# Nanobody substitutions against the bacterial enamine deaminase RidA

The target is bacterial enamine deaminase RidA: MDKPEFFLTPGYGEKLRDLLHYSQAVKIGNRVEISGQGGWNDDLEIPTSLEDEIAQAFRNVERTLAAAGAGWEHVVHVNSYHVGGFPPAVNETMSKLYRHYMPDHAPIWTQVGVEALGLPTMHVEIRVTAILA

The starting nanobody, numbered sequentially rather than by an antibody scheme, is: EVQLVESGGGVVQPGGSLRLSCAASGFAVSNAVMYWYRQAAGIERELIARILRDGRIFYVDSVKGRFTISRDNSENTMYLQMNSLRAEDTGLYYCAAVFLDKRTGSLKTYWGQGTLVTVSS

Here is the predicted structure of the unmutated complex.
Amino acid sequence: MDKPEFFLTPGYGEKLRDLLHYSQAVKIGNRVEISGQGGWNDDLEIPTSLEDEIAQAFRNVERTLAAAGAGWEHVVHVNSYHVGGFPPAVNETMSKLYRHYMPDHAPIWTQVGVEALGLPTMHVEIRVTAILA
Amino acid sequence: EVQLVESGGGVVQPGGSLRLSCAASGFAVSNAVMYWYRQAAGIERELIARILRDGRIFYVDSVKGRFTISRDNSENTMYLQMNSLRAEDTGLYYCAAVFLDKRTGSLKTYWGQGTLVTVSS
Repeated sequence: MDKPEFFLTPGYGEKLRDLLHYSQAVKIGNRVEISGQGGWNDDLEIPTSLEDEIAQAFRNVERTLAAAGAGWEHVVHVNSYHVGGFPPAVNETMSKLYRHYMPDHAPIWTQVGVEALGLPTMHVEIRVTAILA
Repeated sequence: EVQLVESGGGVVQPGGSLRLSCAASGFAVSNAVMYWYRQAAGIERELIARILRDGRIFYVDSVKGRFTISRDNSENTMYLQMNSLRAEDTGLYYCAAVFLDKRTGSLKTYWGQGTLVTVSS
């Protein structure tokens, strides 16, 4: 069994480890799992626009995967969690960003509506599984 | 309202000492991760020291052995004792805090306004 390696997203990942004692990614052999990423910046601030929040969450997934040597091109499974239901903008934005970040494949996806996420202004949280070659 | 107010900056000769204070209101310093950053002219703000909620401390190599971070929970204040100051220590010194705000459920970084330290002969 390969020993797990843990990784932090530069900036906000270190702050979250310092405060909450958790990491942003783990690599076990060729498999990378990440903690759920919201639309926060390095100061943990979240955009007020839903579309901007979702876009920032995708950038944070990219940054977190990169810390572990992976990218969106390696993603096979997406779990997304949403506050406020599923107005058309949610899936329009998600599918647009999937096409942008993963033009050569489409991952499996589970999408769940929830009452709350870890920060009171969050509307989206995205975790992914990536498989390296 | 959360506030961080730095004080204690000033002009000092090389080899001298200063003690910076970061007075906090709106939260308990014991519940936060507290940081000192500095910003020299034309350079991005850099982390120099931190103290975790359980008291564990980190310094960057350039200040290790010369600077001491501490926290006084009864005064709700963090300190930075700076000894053996050098010209390259000149800059604007900021404190920052990250904590879960129990009143709002918010988690974000709070910054002070900064206090200027000038090391010159």

Every structure and binding effect described here is a computed prediction, with no measurement behind it.

## CDR1 and the target's Asp18

The first variant is Y35P, in CDR1, where the binder's Tyr35 hydrogen-bonds to Asp18 on a helix of the target. It scores below the starting design, and no reliable bound arrangement emerges. Proline cannot donate that hydrogen bond and also restricts the backbone, so the cost may involve the nanobody's own shape.

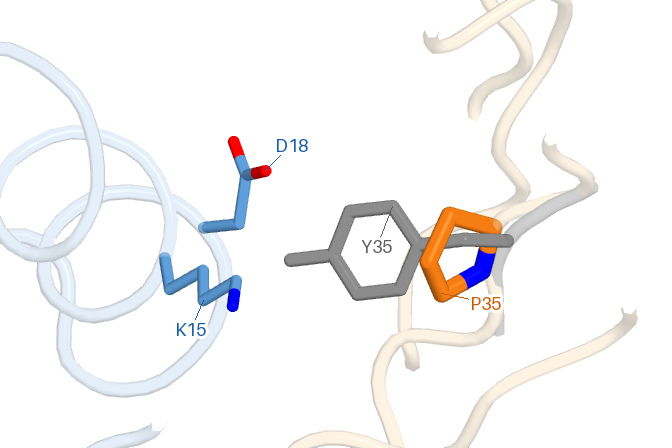
Y35P laid onto the earlier pose, with the old side chain in gray, the new one in orange and the target's Lys15 and Asp18 in blue. These views use one predicted model apiece and draw its polar contacts as dashes; the text follows the consensus of the predictions, so the two can differ.

V33H/Y35L changes the same tyrosine along with the binder's Val33, which rests against the target's Asp18 and Leu19. The pair is predicted to destabilize the complex, and its placement is uncertain. Histidine is larger and more polar than valine, and leucine has no hydroxyl to offer Asp18, so either could be responsible.

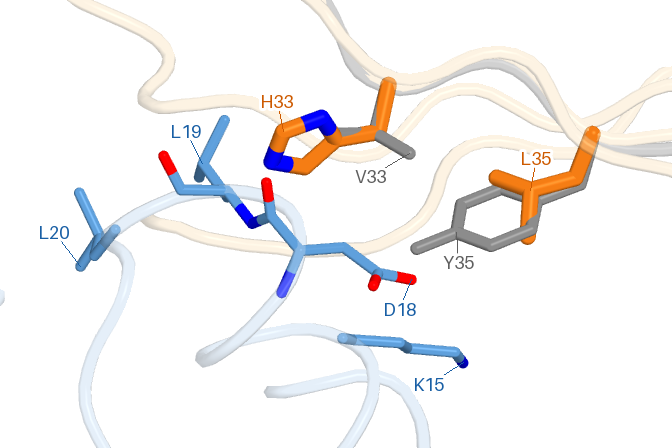
V33H/Y35L laid onto the earlier pose, beside the target's Lys15, Asp18, Leu19 and Leu20.

Y35F keeps the ring and removes only the hydroxyl that bonds to the target's Asp18. This is a poorer predicted binder than the start, again without a dependable pose. A large ring beside a carboxylate may be worth having only if it brings a hydrogen bond donor.

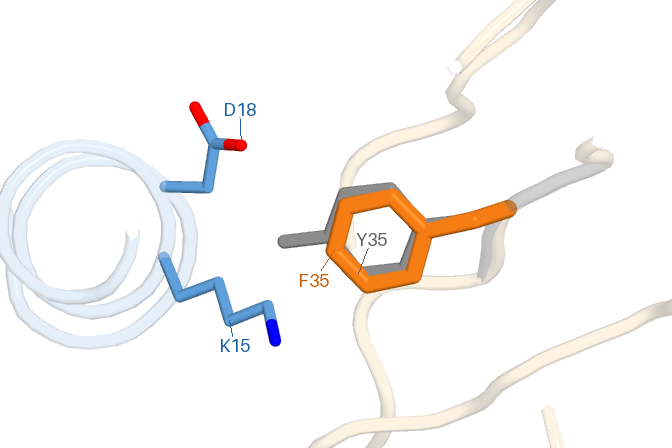
Y35F laid onto the earlier pose, near the target's Lys15 and Asp18.

Y35T replaces the tyrosine that reaches Asp18 with a short, polar, branched residue. It scores above the start and becomes the running best. Thr35 makes no lasting contact with RidA, but the binder's Lys108 gains a salt bridge to the target's Glu45. The binder's Arg50 also stops pressing on Asp18 and is no longer close to the target's like-charged Arg17. The benefit probably comes from these adjustments, and it shows that this design can do without the tyrosine's hydrogen bond.

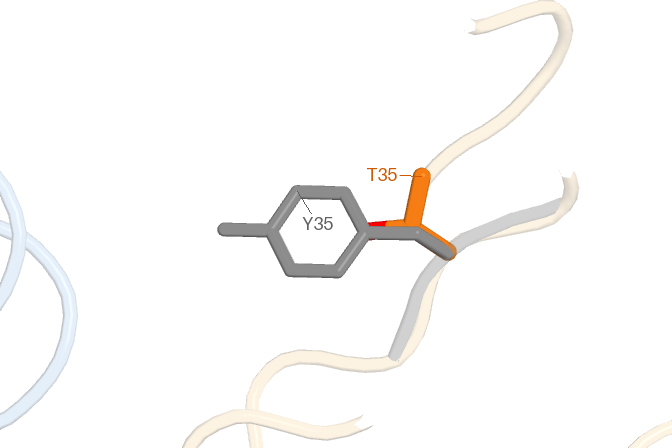
Y35T with the old binder laid onto the new pose, and no target residue near enough to be drawn.

## CDR3 between the helix and the Asp43 loop

With Thr35 in place, L100I alters a CDR3 leucine that only grazes the target's Leu19, Leu44 and Leu119. The substitution is predicted to destabilize the complex. No trustworthy pose results, and such light contacts do not explain the loss.

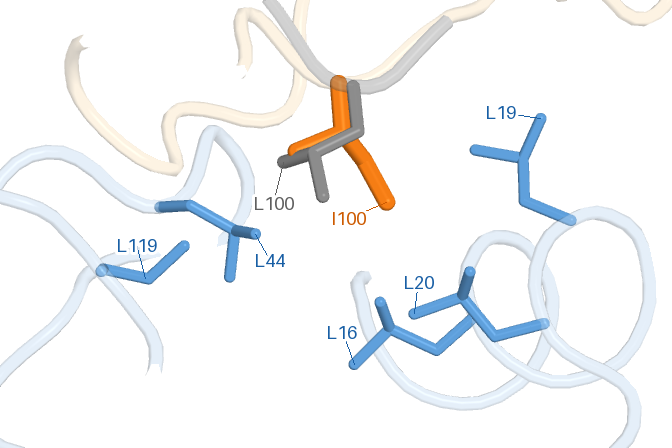
L100I laid onto the earlier pose, among the target's Leu16, Leu19, Leu20, Leu44 and Leu119.

L107I makes the same exchange further along CDR3. The binder's Leu107 lies against the target's Lys15, Leu16, Leu19, Asp43 and Leu44, and its backbone hydrogen-bonds to Lys15 and to the backbone of Asp43. The variant scores below the running best and cannot be placed with confidence. Isoleucine branches closer to the backbone, which may fit badly in the arrangement that the Thr35 design adopts.

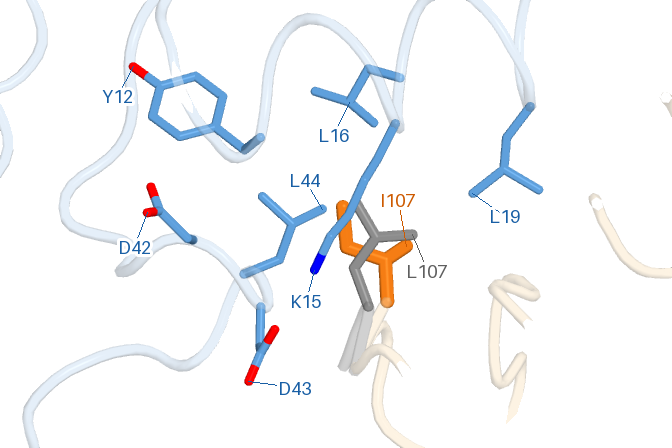
L107I with target residues including Lys15, Leu16, Leu19, Asp43 and Leu44.

S106D puts a negative charge on the neighboring binder position, where serine brushes the target's Asp43 and Leu44. The result is a far poorer predicted binder with no settled pose. In the running best this position is near the target's Asp43 and Glu45, so repulsion between carboxylates is a plausible cause.

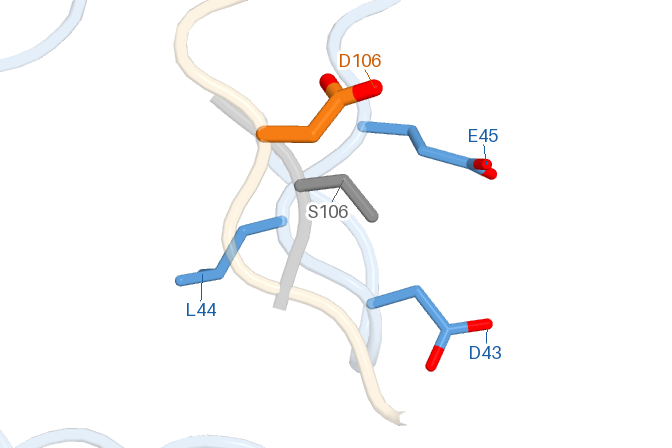
S106D beside the target's Asp43, Leu44 and Glu45.

T35Y/L107I restores tyrosine where Thr35 has no steady contact, and replaces the Leu107 lodged between the target's helix and its Asp43 loop. It scores far above the running best, and both substitutions are carried forward. The nanobody shifts on the target, and Ile107 now sits against the target's Leu19, Leu20 and Leu119. Tyr35 regains its bond to Asp18, and the binder's Thr109 bonds to the target's Lys15. The binder's Arg50 returns to Asp18 and the vicinity of Arg17, while Lys108 gives up its packing with Asp43 and its salt bridge to Glu45.

This design differs from the start by L107I alone, so isoleucine helps alongside Tyr35 even though it hurts alongside Thr35. The likely explanation is that the tyrosine favors a pose in which isoleucine can reach a nonpolar patch of leucines.

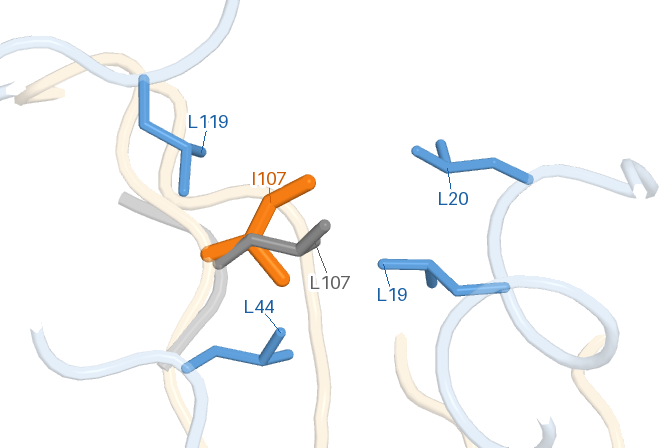
L107I with the old binder laid onto the new pose, showing the target's Leu19, Leu20, Leu44 and Leu119.

## The CDR3 positions around Ile107

V98F enlarges the binder's Val98, which leans on the target's Lys15. It is predicted to destabilize the complex. Phe98 reaches the target's Leu16, Leu19 and Leu44 as well as Lys15, and Thr109 gains a hydrogen bond to Asp43, so the contacts alone do not account for the result. The ring may crowd the space between helix and loop.

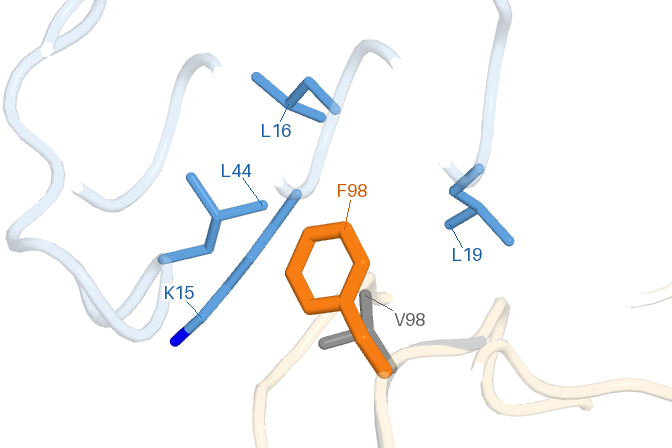
V98F with the target's Lys15, Leu16, Leu19 and Leu44.

T104M/K108L makes two polar binder residues hydrophobic. Thr104 is in faint contact with the target's Pro120, and Lys108 with its Asp43 and Leu44. This variant scores far below the running best, and its bound position is unresolved. Losing a positive charge near an acidic loop could matter, but the effect of the methionine cannot be separated from it.

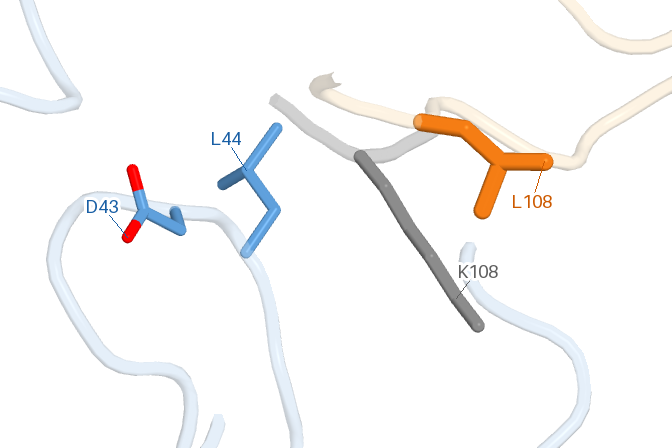
K108L next to the target's Asp43 and Leu44.

S106D is now tried on the Tyr35 and Ile107 design, in which Ser106 just reaches the target's Pro120. Here it is predicted to stabilize the complex, and it joins the running best. Asp106 settles against Pro120. The shifted pose has apparently moved this position away from the target's Asp43 and Glu45, so the larger side chain can add contact without the repulsion suspected earlier.

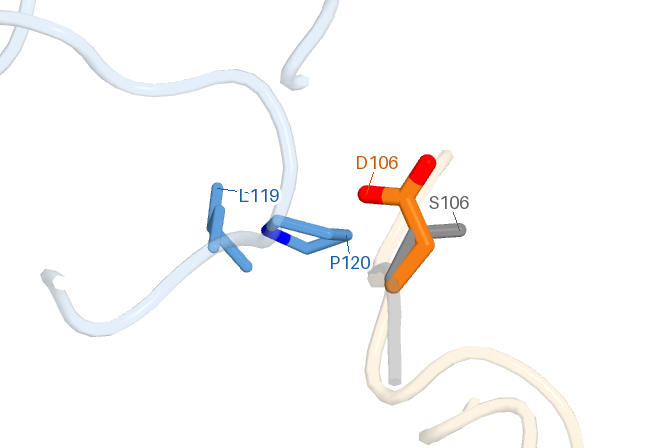
S106D next to the target's Leu119 and Pro120.

## Hydrogen bonds to Lys15, Asp18 and Leu19

Y35G/T109I removes two binder hydroxyls. Tyr35 bonds to the target's Asp18, while Thr109 lies against Lys15 and Asp43, hydrogen-bonding to the former and to the backbone of the latter. The variant is a far poorer predicted binder, with no credible pose. Neither new side chain can form a hydrogen bond, so anchoring may suffer in both CDR1 and CDR3, in unknown proportions.

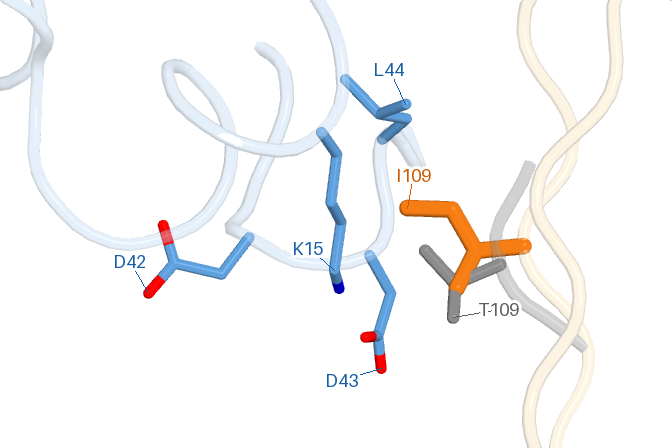
T109I laid onto the earlier pose, with the target's Lys15, Asp42, Asp43 and Leu44.

Y35F, repeated on the running best, again deletes only the hydroxyl that bonds to Asp18. It is predicted to destabilize the complex greatly, and the nanobody's placement becomes unreliable. Because the ring is unchanged, this is the cleanest evidence that the hydrogen bond matters in the Ile107 design.

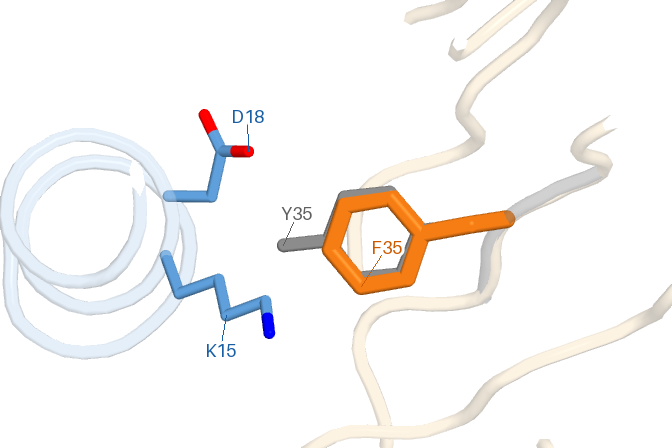
Y35F laid onto the earlier design's pose, with the target's Lys15 and Asp18.

V33Q/Y35W puts larger residues in place of Val33, which contacts the target's Asp18 and Leu19, and Tyr35, which bonds to Asp18. It scores far below the running best and yields no convincing pose. Tryptophan has a donor, but in a different place on a bulkier ring, and glutamine may suit Leu19 less well than valine does. Either or both could be at fault.

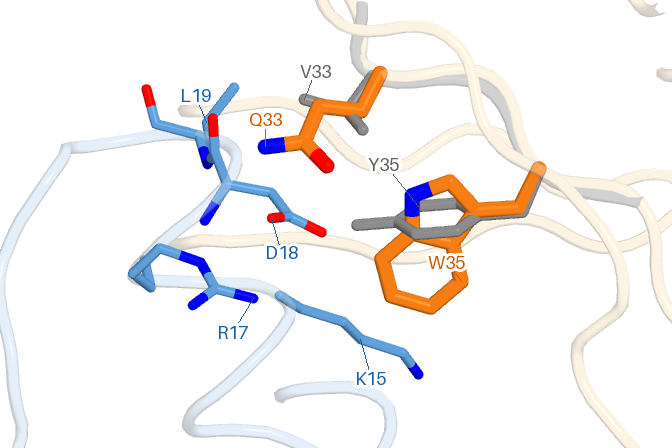
V33Q/Y35W laid onto the earlier pose, near the target's Lys15, Arg17, Asp18 and Leu19.

Y35F/R53F pairs removal of the hydroxyl facing Asp18 with a change in CDR2, where the binder's Arg53 rests on the target's Leu19 and hydrogen-bonds to its backbone. This is a much poorer predicted binder. Phe35 merely skims Lys15, Phe53 keeps the contact with Leu19 but not the hydrogen bond, and Arg50 no longer presses on Asp18. Y35F alone already causes a large loss, so the cost of R53F itself remains unclear.

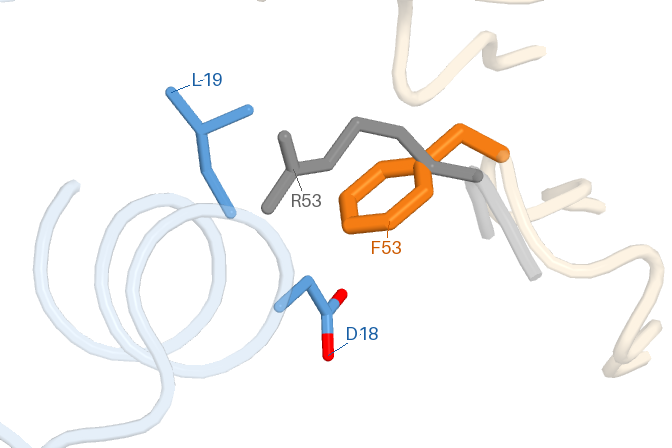
R53F with the target's Asp18 and Leu19.

## CDR2 and CDR3 around the rim

F58K/L100I changes the binder's Phe58, a CDR2 residue with no persistent target contact, and Leu100, which lightly touches the target's Leu19. The pair scores above the running best, and both substitutions are kept. Lys58 also lacks a steady partner, and Ile100 only brushes Leu19 and Leu20. Arg50 loses its packing with Asp18 and its closeness to Arg17, and Ile107 comes off Leu20.

Less repulsion between the arginines may help, but the contacts give no clear explanation. L100I alone was unfavorable in the Thr35 design, but that had a different pose, so neither substitution can be given the credit.

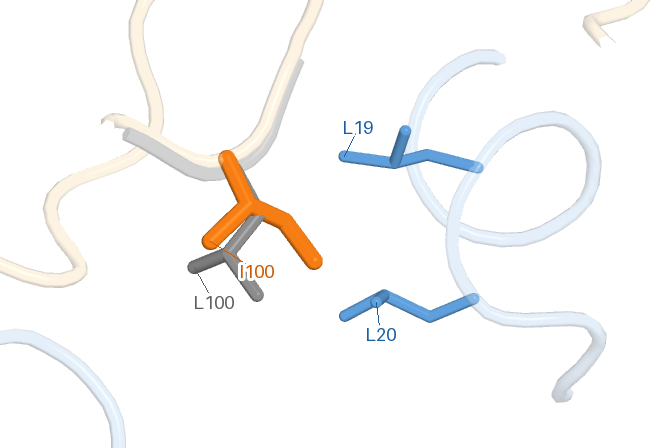
L100I beside the target's Leu19 and Leu20.

V98I/D106M alters the binder residues that lie against the target's Lys15 and Pro120, respectively. It scores about level with the running best and is not carried forward. Ile98 touches Leu19 as well as Lys15, and Met106 stays on Pro120. The target's Lys15 gains contact with the binder's Tyr35 and a hydrogen bond to its Tyr37, but loses the bond to Thr109. The binder's Lys58 also comes near the like-charged Arg17. These changes may cancel, and position 106 may depend more on reaching Pro120 than on charge.

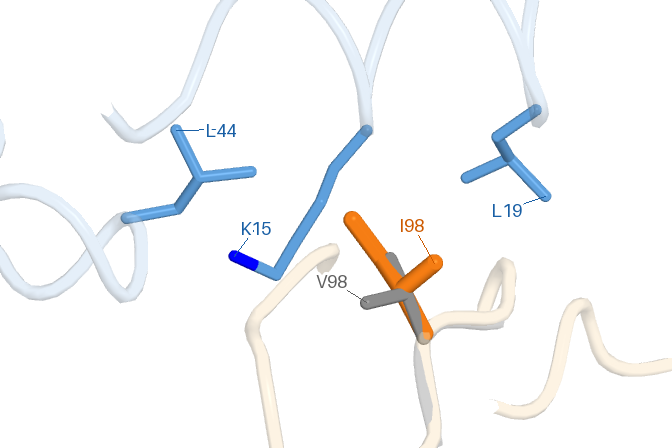
V98I with the target's Lys15, Leu19 and Leu44.

K108W places a bulky aromatic where the binder's Lys108 makes only glancing contact with the target's Asp43 and Leu44. It is predicted to destabilize the complex severely. The pose shifts, Trp108 finds no steady partner, and Arg53 no longer rests on Leu19. As with the variant containing K108L, a reasonable inference is that a flexible, positive side chain suits this acidic loop even without a lasting salt bridge.

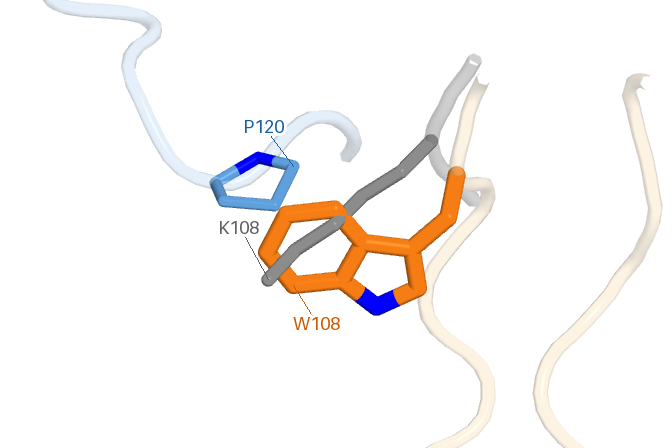
K108W with the old binder laid onto the new pose, showing the target's Pro120.

## The whole interface

The best design overall carries F58K/L100I/S106D/L107I. It scores far above the start, and its interface is predicted with confidence.

Its sequence is: EVQLVESGGGVVQPGGSLRLSCAASGFAVSNAVMYWYRQAAGIERELIARILRDGRIKYVDSVKGRFTISRDNSENTMYLQMNSLRAEDTGLYYCAAVFIDKRTGDIKTYWGQGTLVTVSS

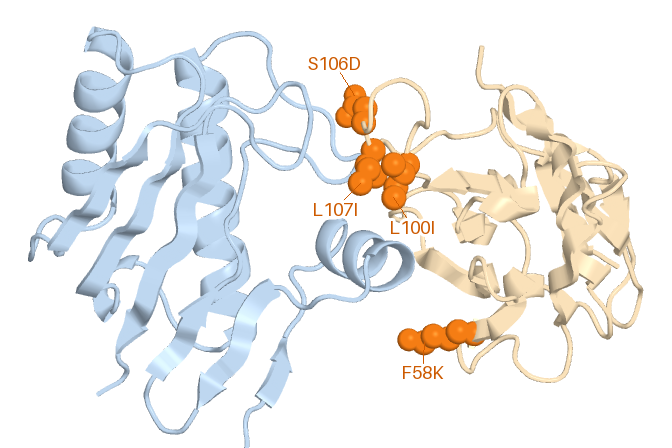
The whole final complex, with the target in pale blue, the binder in pale orange and the side chains that differ from the start as orange spheres.

The predictions favor a binder that surrounds the helix bearing RidA's Lys15, Asp18 and Leu19. Asp18 takes a hydrogen bond from the binder's Tyr35 and a salt bridge from Arg50, with Val33 and Leu52 packed around it. The binder's Arg53 bonds to the backbone of Leu19, and a compact aliphatic residue at position 98 rests on Lys15. Thr109 links Lys15 to the target's Asp43, which also accepts a hydrogen bond from the framework's Trp111. Of these binder positions, only 35 and 98 are varied alone, so the case for the others rests mainly on modelled contacts.

In CDR3, the favored combination is isoleucine at 107 against the target's Leu19, Leu44 and Leu119, a side chain at 106 that reaches Pro120, and lysine at 108 near the acidic loop. The predictions argue against removing the Tyr35 hydroxyl once Ile107 is present, putting a large ring at 98 or 108, and placing a carboxylate near the target's Asp43 and Glu45. These preferences depend on one another: Ile107 and Asp106 are each unfavorable in the Thr35 design and are favored only in the pose that accompanies Tyr35.